The target was a DUF302 domain-containing protein from Exiguobacterium, possibly a single domain of it, and the binder was an antibody Fv.

Target sequence: MFDYTVTSHHDLDRVMTQLKQALSEASFGVLWEFDLAKKFEEKELSFAENYHILEVCQPKEAHRVVSHDLRAGYFLPCKIVVYTEDGQTKIGMPKPTALMDLADEAALQTVAEEVEHTLRHVIDQSAQ

Starting Fv: VH: QVQLQESGPGLVKPSQTLSLTCSFSGFLFKSGFIAVGWIRQPSGKGLEWLAYIFYDDEKEYNPSLKSRLTISKDTSKNQVSLKITSVTAADTAVYFCARRLLYYTDYWGQGTLVTVSS VL: DIQMTQSTSSLSASVGDRVTITCRASQRLFGIVAWYQQKPGKAVKLLIYYGDRLQSGVPSRFSGSGSGTDYTLTISSLQQEDFATYFCQQYNSDPPTFGQGTKLEIK

Computed backbone of the complex, before any changes:
Amino acid sequence: MFDYTVTSHHDLDRVMTQLKQALSEASFGVLWEFDLAKKFEEKELSFAENYHILEVCQPKEAHRVVSHDLRAGYFLPCKIVVYTEDGQTKIGMPKPTALMDLADEAALQTVAEEVEHTLRHVIDQSAQ
Amino acid sequence: QVQLQESGPGLVKPSQTLSLTCSFSGFLFKSGFIAVGWIRQPSGKGLEWLAYIFYDDEKEYNPSLKSRLTISKDTSKNQVSLKITSVTAADTAVYFCARRLLYYTDYWGQGTLVTVSS
Amino acid sequence: DIQMTQSTSSLSASVGDRVTITCRASQRLFGIVAWYQQKPGKAVKLLIYYGDRLQSGVPSRFSGSGSGTDYTLTISSLQQEDFATYFCQQYNSDPPTFGQGTKLEIK
């Protein structure tokens, strides 16, 4: 599977707060946050769920990755999505290792494994 | 077979500069994700990271010691060197050269004892 | 700086025992924890990285676990060659910091 997704017993707003705090503690910055459900409403497209997209970055790792291979930036920054489904809050991401597998470069896979390990812990703790 | 070997003066007087050299083999110091650096251990105490240097000459220093540390490399000799200025008895320790892969230290040298004494 | 505390400085055990060594961080971590084995006169050896991943060539009796502030190294059946000092390390934030060590001694 390409994704790592967990379910939380908390509402979306609480999960978002916990996620931003955990990201900050893990030295990841939130570069961008987008409320997709609000955009759909503005465009008069019906959509029943809440849906937030975050782009997050660890600056030192991003610098090393892009300095190694400029095309690695096509996969940056890391994406985390928080959404509602069947009355529950979900937090998920595309696995960094799955994305870097497309680039077929061993050095990038090593970095992807570390980033994925860190972000799984961030996601798990944010769901509690 | 990754190997790292420390070389140092053994004894240094207070206020002088401590110089250490690490000679390494068994890997290519070409990847931006590998660094070589120094960790020290005072007698009966814990380990303290000092500095790392990367292939592209990027350097990382322990912030509490940064003003006294200089790390450098000589890629033609597969060597990394550390200087510590204005030493005191608190700098007495076993000094290890180590290789870092991303964030964890996967290979260490055997260490060299440096004593700061009048 | 994040402090890593190994509250037990010395632990006595017999061959065959299950041994657990604990490390506590001064703030929660996100799995970037390593465990090392140190024997006198020998190079320090990496055992566990990412909190629970076994380094190549390390016997399967070693395992790591933990999350947040509490991390453990377990030796499921102690062997004679396992008598050594064990250190944890965090790499969650700079500077990387180490625990004080736990010396595992023969009973």

The site was largely helical. The heavy chain met target E61, R64, V65, H68 and the stretch from A107 to E114. The light chain met target A22, E25, A26, K60 and the stretch from E113 to Q125. Numbering is sequential along each chain and follows no antibody scheme. All structures and changes in binding were computed, not measured in the lab. Each design was made from the best one so far, called the working design, and compared with it.

## Design 1: light F30Q/D94E

Against the starting Fv, light F30Q/D94E was predicted to give a poorer binder and was dropped. Light F30 had packed against target A22, E25, A26, H121, V122 and Q125, while light D94 had formed a salt bridge with target K60. The variant could not be placed reliably. Glutamate preserved the charge, making the lost ring the likelier cause, but the substitutions were not separated.

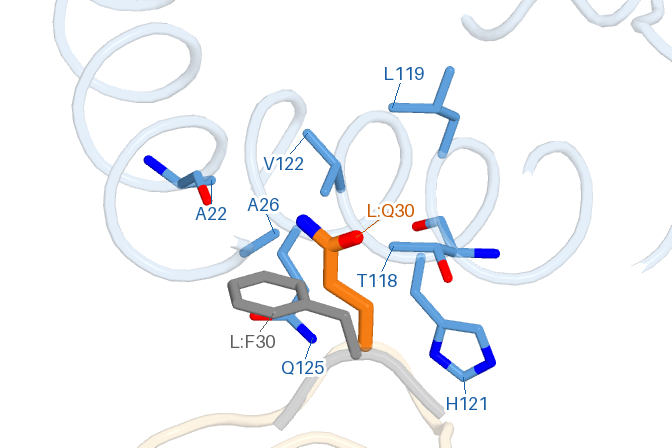
Light F30Q laid onto the earlier pose, with the old side chain gray, the new one orange, and target residues including A22, A26, H121 and V122 blue. Each close-up shows one of several predicted models, with close polar atoms joined by dashes; the text follows the consensus of the predictions, so the two can differ.

## Design 2: light R28F/D94Y

Predicted affinity fell after light R28F/D94Y, so the starting Fv remained the working design. Light R28 had rested against target A22, formed a salt bridge with E25 and hydrogen-bonded to Q125. No dependable pose emerged for the variant. Neutral aromatics could reproduce neither that salt bridge nor the one from light D94 to target K60, and either loss may have mattered.

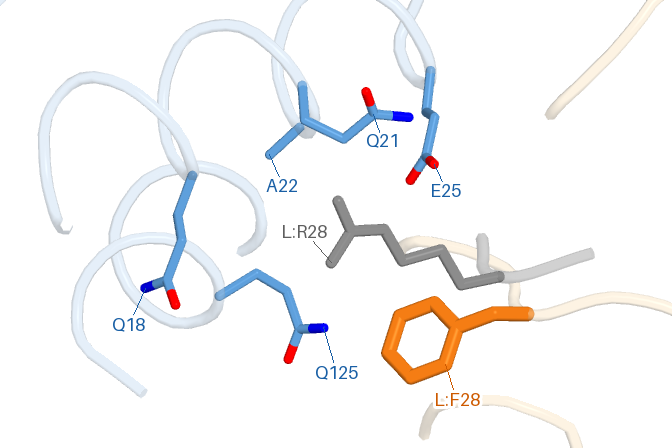
Light R28F beside target A22, E25 and Q125.

## Design 3: heavy G32F

The model suggested that heavy G32F raised affinity, and it was carried forward. The glycine in CDR-H1 had only grazed target R64, whereas phenylalanine lay against R64, V65, H68, A107 and V111. Neighboring heavy F33 gave up target R64 and H68, and heavy E58 gained a salt bridge with R64. The gain probably came from burying a ring on this partly nonpolar surface.

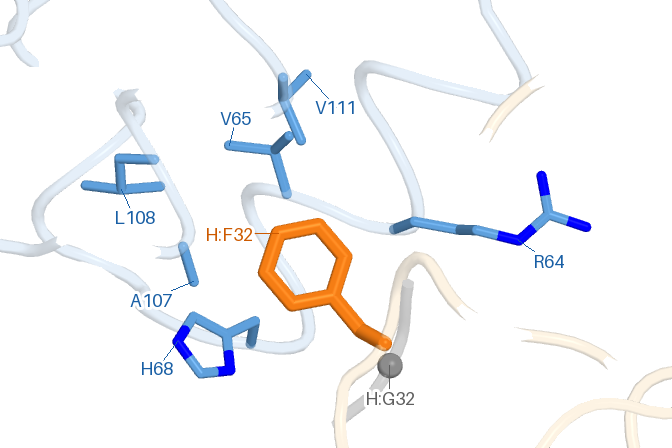
Heavy G32F among target R64, V65, H68, A107 and V111.

## Design 4: light L29H

Variant light L29H showed a large loss in predicted affinity and was discarded. The leucine, in CDR-L1, had hydrogen-bonded to target Q125 through its backbone, and the variant's placement was uncertain. Histidine has the same backbone, so that contact did not explain the loss. Leucine may have helped shape the loop.

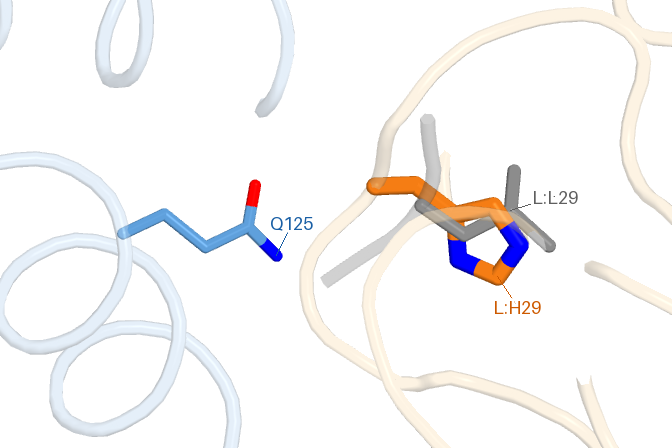
Light L29H laid onto the earlier pose near target Q125.

## Design 5: light F30R

With light F30R, the interface was predicted to bind far worse, and phenylalanine stayed. Its ring had spanned the target helices carrying A22 and V122, while the arginine variant had no trustworthy pose. A flexible, charged side chain was probably a poor match for the alanine and valine surface there.

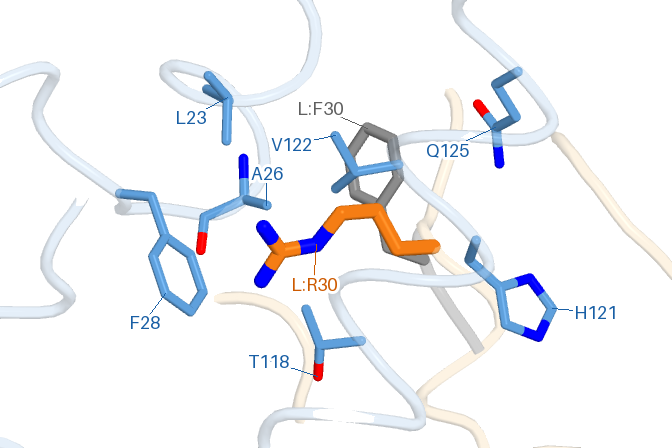
Light F30R laid onto the earlier pose among target A26, F28, H121 and V122.

## Design 6: heavy F33W/F54Q

Against the working design, heavy F33W/F54Q was predicted to give a much poorer binder and was set aside. Heavy F33 had touched target A107 and T110, and heavy F54 in CDR-H2 had leaned on target R64. The new contacts could not be established. Crowding by tryptophan, loss of the ring against arginine, or both could have been responsible.

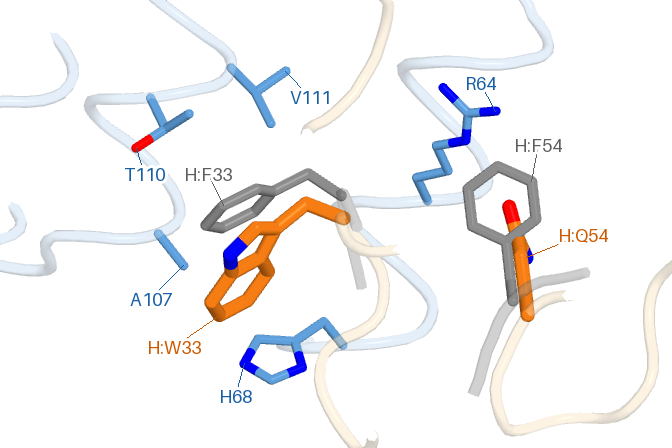
Heavy F33W/F54Q with target R64, H68, A107, T110 and V111.

## Design 7: heavy R100Q

Computed affinity improved after heavy R100Q, which joined the working design. The arginine in CDR-H3 had held a positive charge close to target R64. Glutamine made no persistent target contact, so the benefit plausibly came from relieving repulsion. Heavy E60 also gained a salt bridge with target K60, and light I32 took over from heavy L102 in packing against target E114.

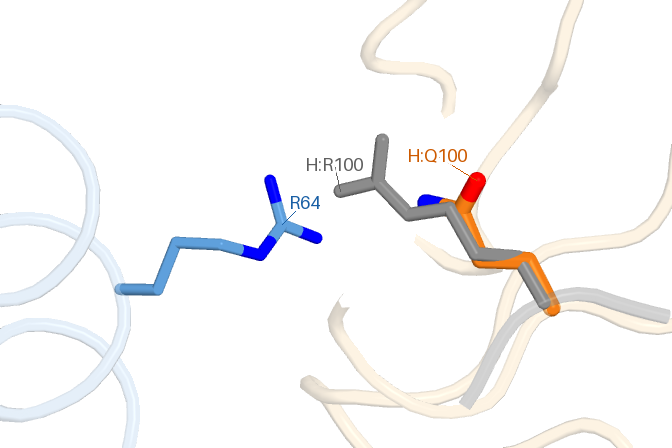
Heavy R100Q near target R64.

## Design 8: heavy F33R

The model suggested that heavy F33R left affinity far lower than before, and it was not kept. Phenylalanine had sat against target A107 and T110, and the variant could not be positioned with confidence. Those small, uncharged residues presumably offered little to a long cationic side chain.

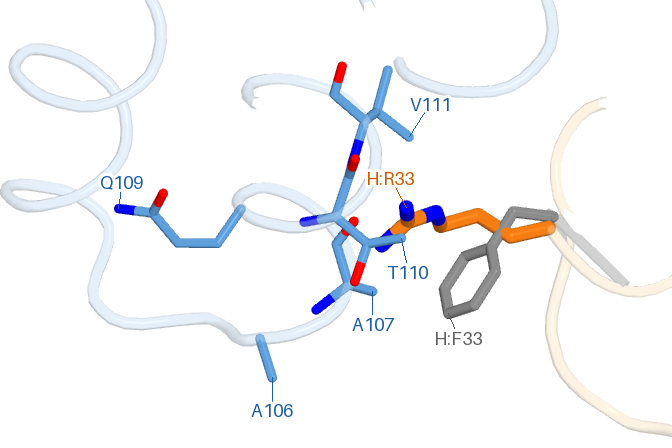
Heavy F33R laid onto the earlier pose near target A107, T110 and V111.

## Design 9: heavy F54Y

Variant heavy F54Y lost predicted affinity and was dropped. Tyrosine lay against target R64 as phenylalanine had, and heavy L102 regained contact with target E114, so the contacts did not account for the result. The added hydroxyl may have paid a desolvation cost without finding a partner.

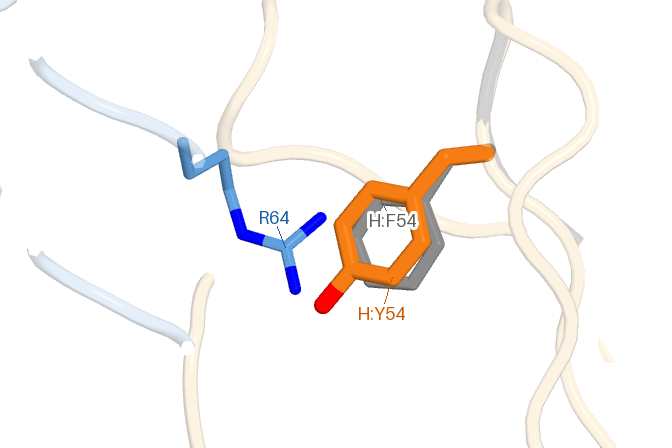
Heavy F54Y beside target R64.

## Design 10: light Y50Q/S93K

For light Y50Q/S93K, the modelled interface bound worse, and neither substitution was retained. In CDR-L2, glutamine preserved tyrosine's contacts with target E114 and H117 and added a hydrogen bond to E114. In CDR-L3, lysine packed against target E25, where serine had only brushed E25 and S27. Heavy L102 replaced light I32 against target E114. Nothing here clearly explained the loss, although glutamine may have covered the helix less well than a broad ring.

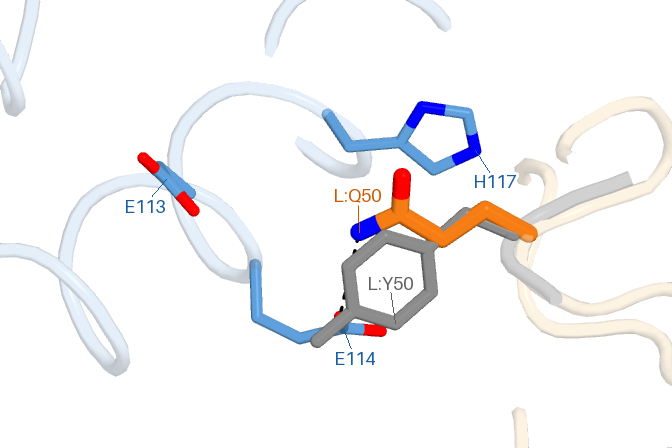
Light Y50Q beside target E113, E114 and H117.

## Design 11: light D94W

Light D94W was predicted to make a far poorer binder than the working design and was rejected. It removed the CDR-L3 carboxylate that had paired with target K60, and no reliable pose was obtained. Both the lost charge and the bulk of the indole could have contributed.

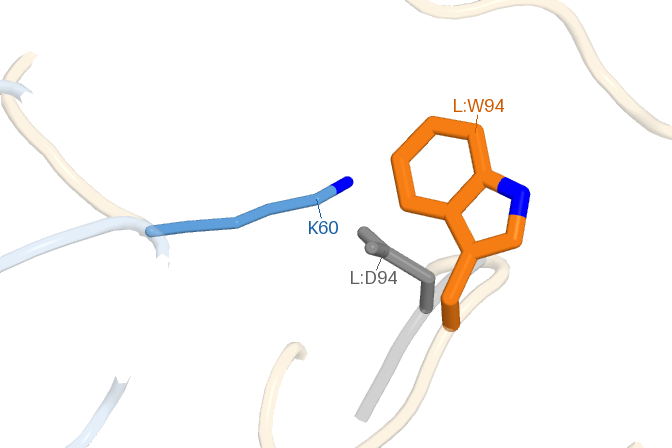
Light D94W near target K60.

## Design 12: light F30M

Predicted affinity dropped sharply after light F30M, leaving the working design as it was. The variant's pose was too uncertain to show whether methionine reached the patch around target A26, H121 and V122. Taken with the glutamine and arginine variants, this suggested that hydrophobicity alone was insufficient and that the flat, rigid ring mattered.

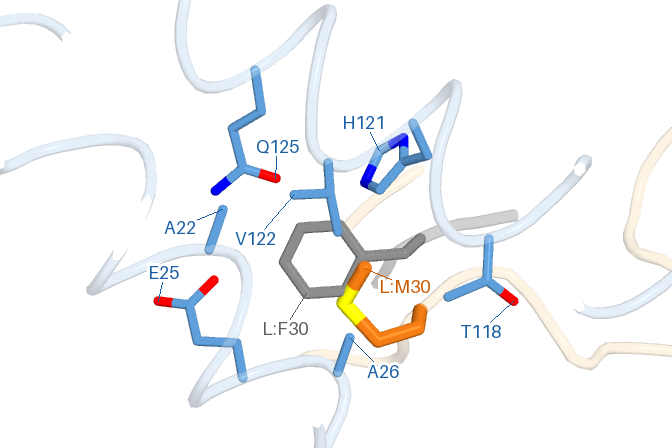
Light F30M among target A22, A26, H121 and V122.

## Design 13: heavy Y103F

The model put affinity far lower with heavy Y103F, so tyrosine remained in CDR-H3. Phenylalanine still packed against target E61 and E114 but could not make the hydrogen bond to E61. Heavy L102 also replaced light I32 against target E114. The missing hydroxyl, a good donor to a carboxylate, was the most direct explanation.

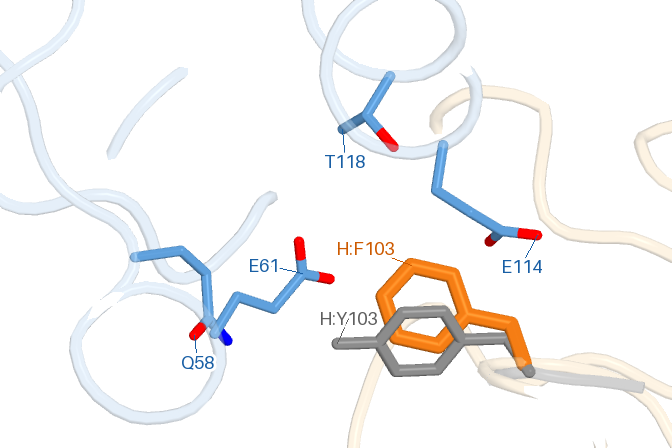
Heavy Y103F with target Q58, E61, E114 and T118.

## Design 14: heavy F33V

Variant heavy F33V gained predicted affinity and became the working design. Valine maintained the contacts with target A107 and T110, while adjacent heavy F32 now reached target L108. A compact nonpolar residue may have given that ring room to settle, consistent with the losses in designs carrying tryptophan or arginine here.

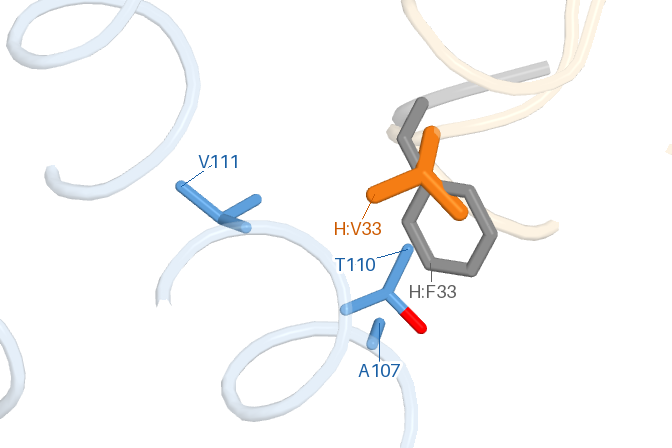
Heavy F33V beside target A107, T110 and V111.

## Design 15: heavy F32W/light L29S

With heavy F32W/light L29S, the interface was expected to bind far worse, and the pair was discarded. Tryptophan retained phenylalanine's packing partners and added a backbone hydrogen bond to target R64, while serine lost leucine's backbone bond to target Q125. Heavy D56 gained a hydrogen bond to target H68, heavy L101 met target T110, and light I32 shifted from target E114 to T118. A disturbed CDR-L1 would fit the result for light L29H, but a cost from tryptophan could not be excluded.

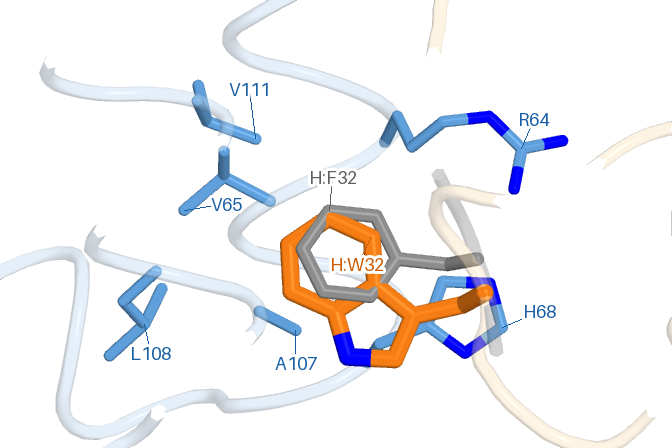
Heavy F32W among target R64, V65, H68, A107, L108 and V111.

## Design 16: heavy Y103I

Against the working design, heavy Y103I was predicted to weaken binding and was not adopted. Isoleucine stayed against target E114 but lost both packing and hydrogen bonding to E61. Heavy L101 gained contact with target T110, and light I32 left target E114. This again pointed to the bond with E61, though the contacts did not explain why the penalty was milder than with phenylalanine.

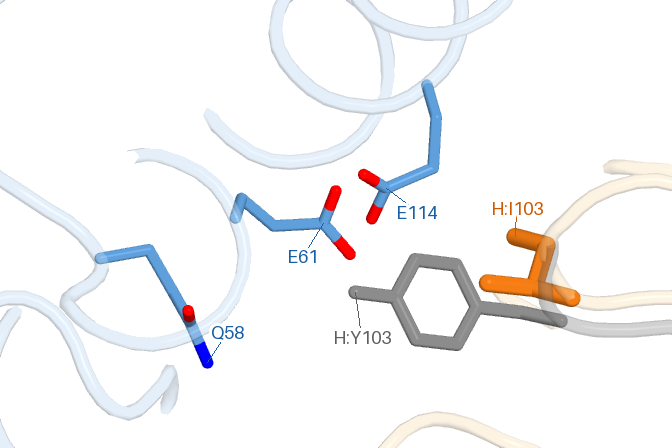
Heavy Y103I with target Q58, E61 and E114.

## Design 17: light I32R/D52E

Modelled affinity improved after light I32R/D52E, and both substitutions were kept. Isoleucine in CDR-L1 had simply rested against target E114. Arginine formed a salt bridge with it, hydrogen-bonded to target T118 and the backbone of A26, and packed against T118. Light E52, like the aspartate before it, only skimmed target H117.

Light Y50 gained a hydrogen bond to the backbone of target E114. In exchange, light R28 left target A22, and light L29 and G31 lost their backbone bonds to target Q125 and H117, respectively. The arginine's polar network was a plausible source of the gain, but neither substitution was tested alone.

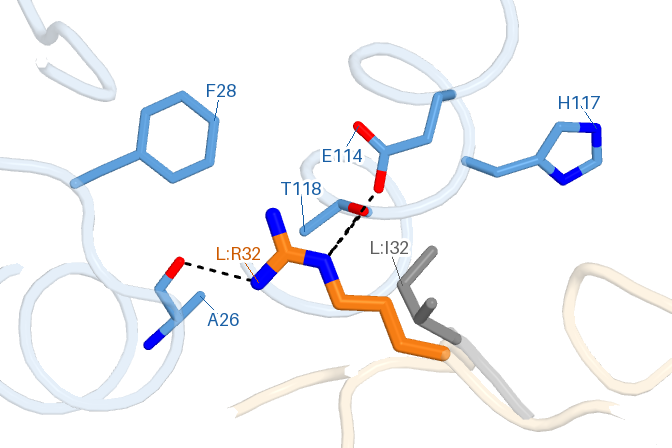
Light I32R among target A26, F28, E114, H117 and T118.

## What the predictions favored

The best design overall carried heavy G32F/F33V/R100Q and light I32R/D52E, and was predicted to bind far better than the start, with a confidently modelled interface.

Final Fv: VH: QVQLQESGPGLVKPSQTLSLTCSFSGFLFKSFVIAVGWIRQPSGKGLEWLAYIFYDDEKEYNPSLKSRLTISKDTSKNQVSLKITSVTAADTAVYFCARQLLYYTDYWGQGTLVTVSS VL: DIQMTQSTSSLSASVGDRVTITCRASQRLFGRVAWYQQKPGKAVKLLIYYGERLQSGVPSRFSGSGSGTDYTLTISSLQQEDFATYFCQQYNSDPPTFGQGTKLEIK

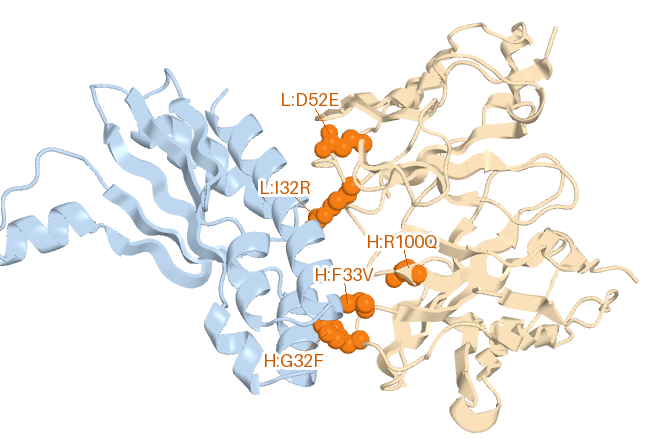
The whole final complex, with the target pale blue, the binder pale orange and the side chains that differ from the start as orange spheres.

The predictions favored phenylalanine on two largely nonpolar patches: light F30 across target A22, A26, H121 and V122, and heavy F32 across target V65, H68, A107, L108 and V111, with a compact valine beside it at heavy 33. Heavy 103 was best served by tyrosine, whose hydroxyl could bond to target E61. Heavy 54 did better as phenylalanine than as tyrosine against target R64.

Around these rings, the favored designs complemented the target's charges. Heavy E58 faced target R64, heavy E60 and light D94 faced target K60, and light R28 and R32 faced target E25 and E114, respectively. Support for those arginines, and for the ring at light Y50, came only from paired substitutions.

The predictions argued against a positive charge at heavy 100 near target R64, large side chains at heavy 33, aromatics at light 94, and replacing light F30 or heavy Y103. They also favored leaving leucine at light 29, where its value may have lain in supporting the loop.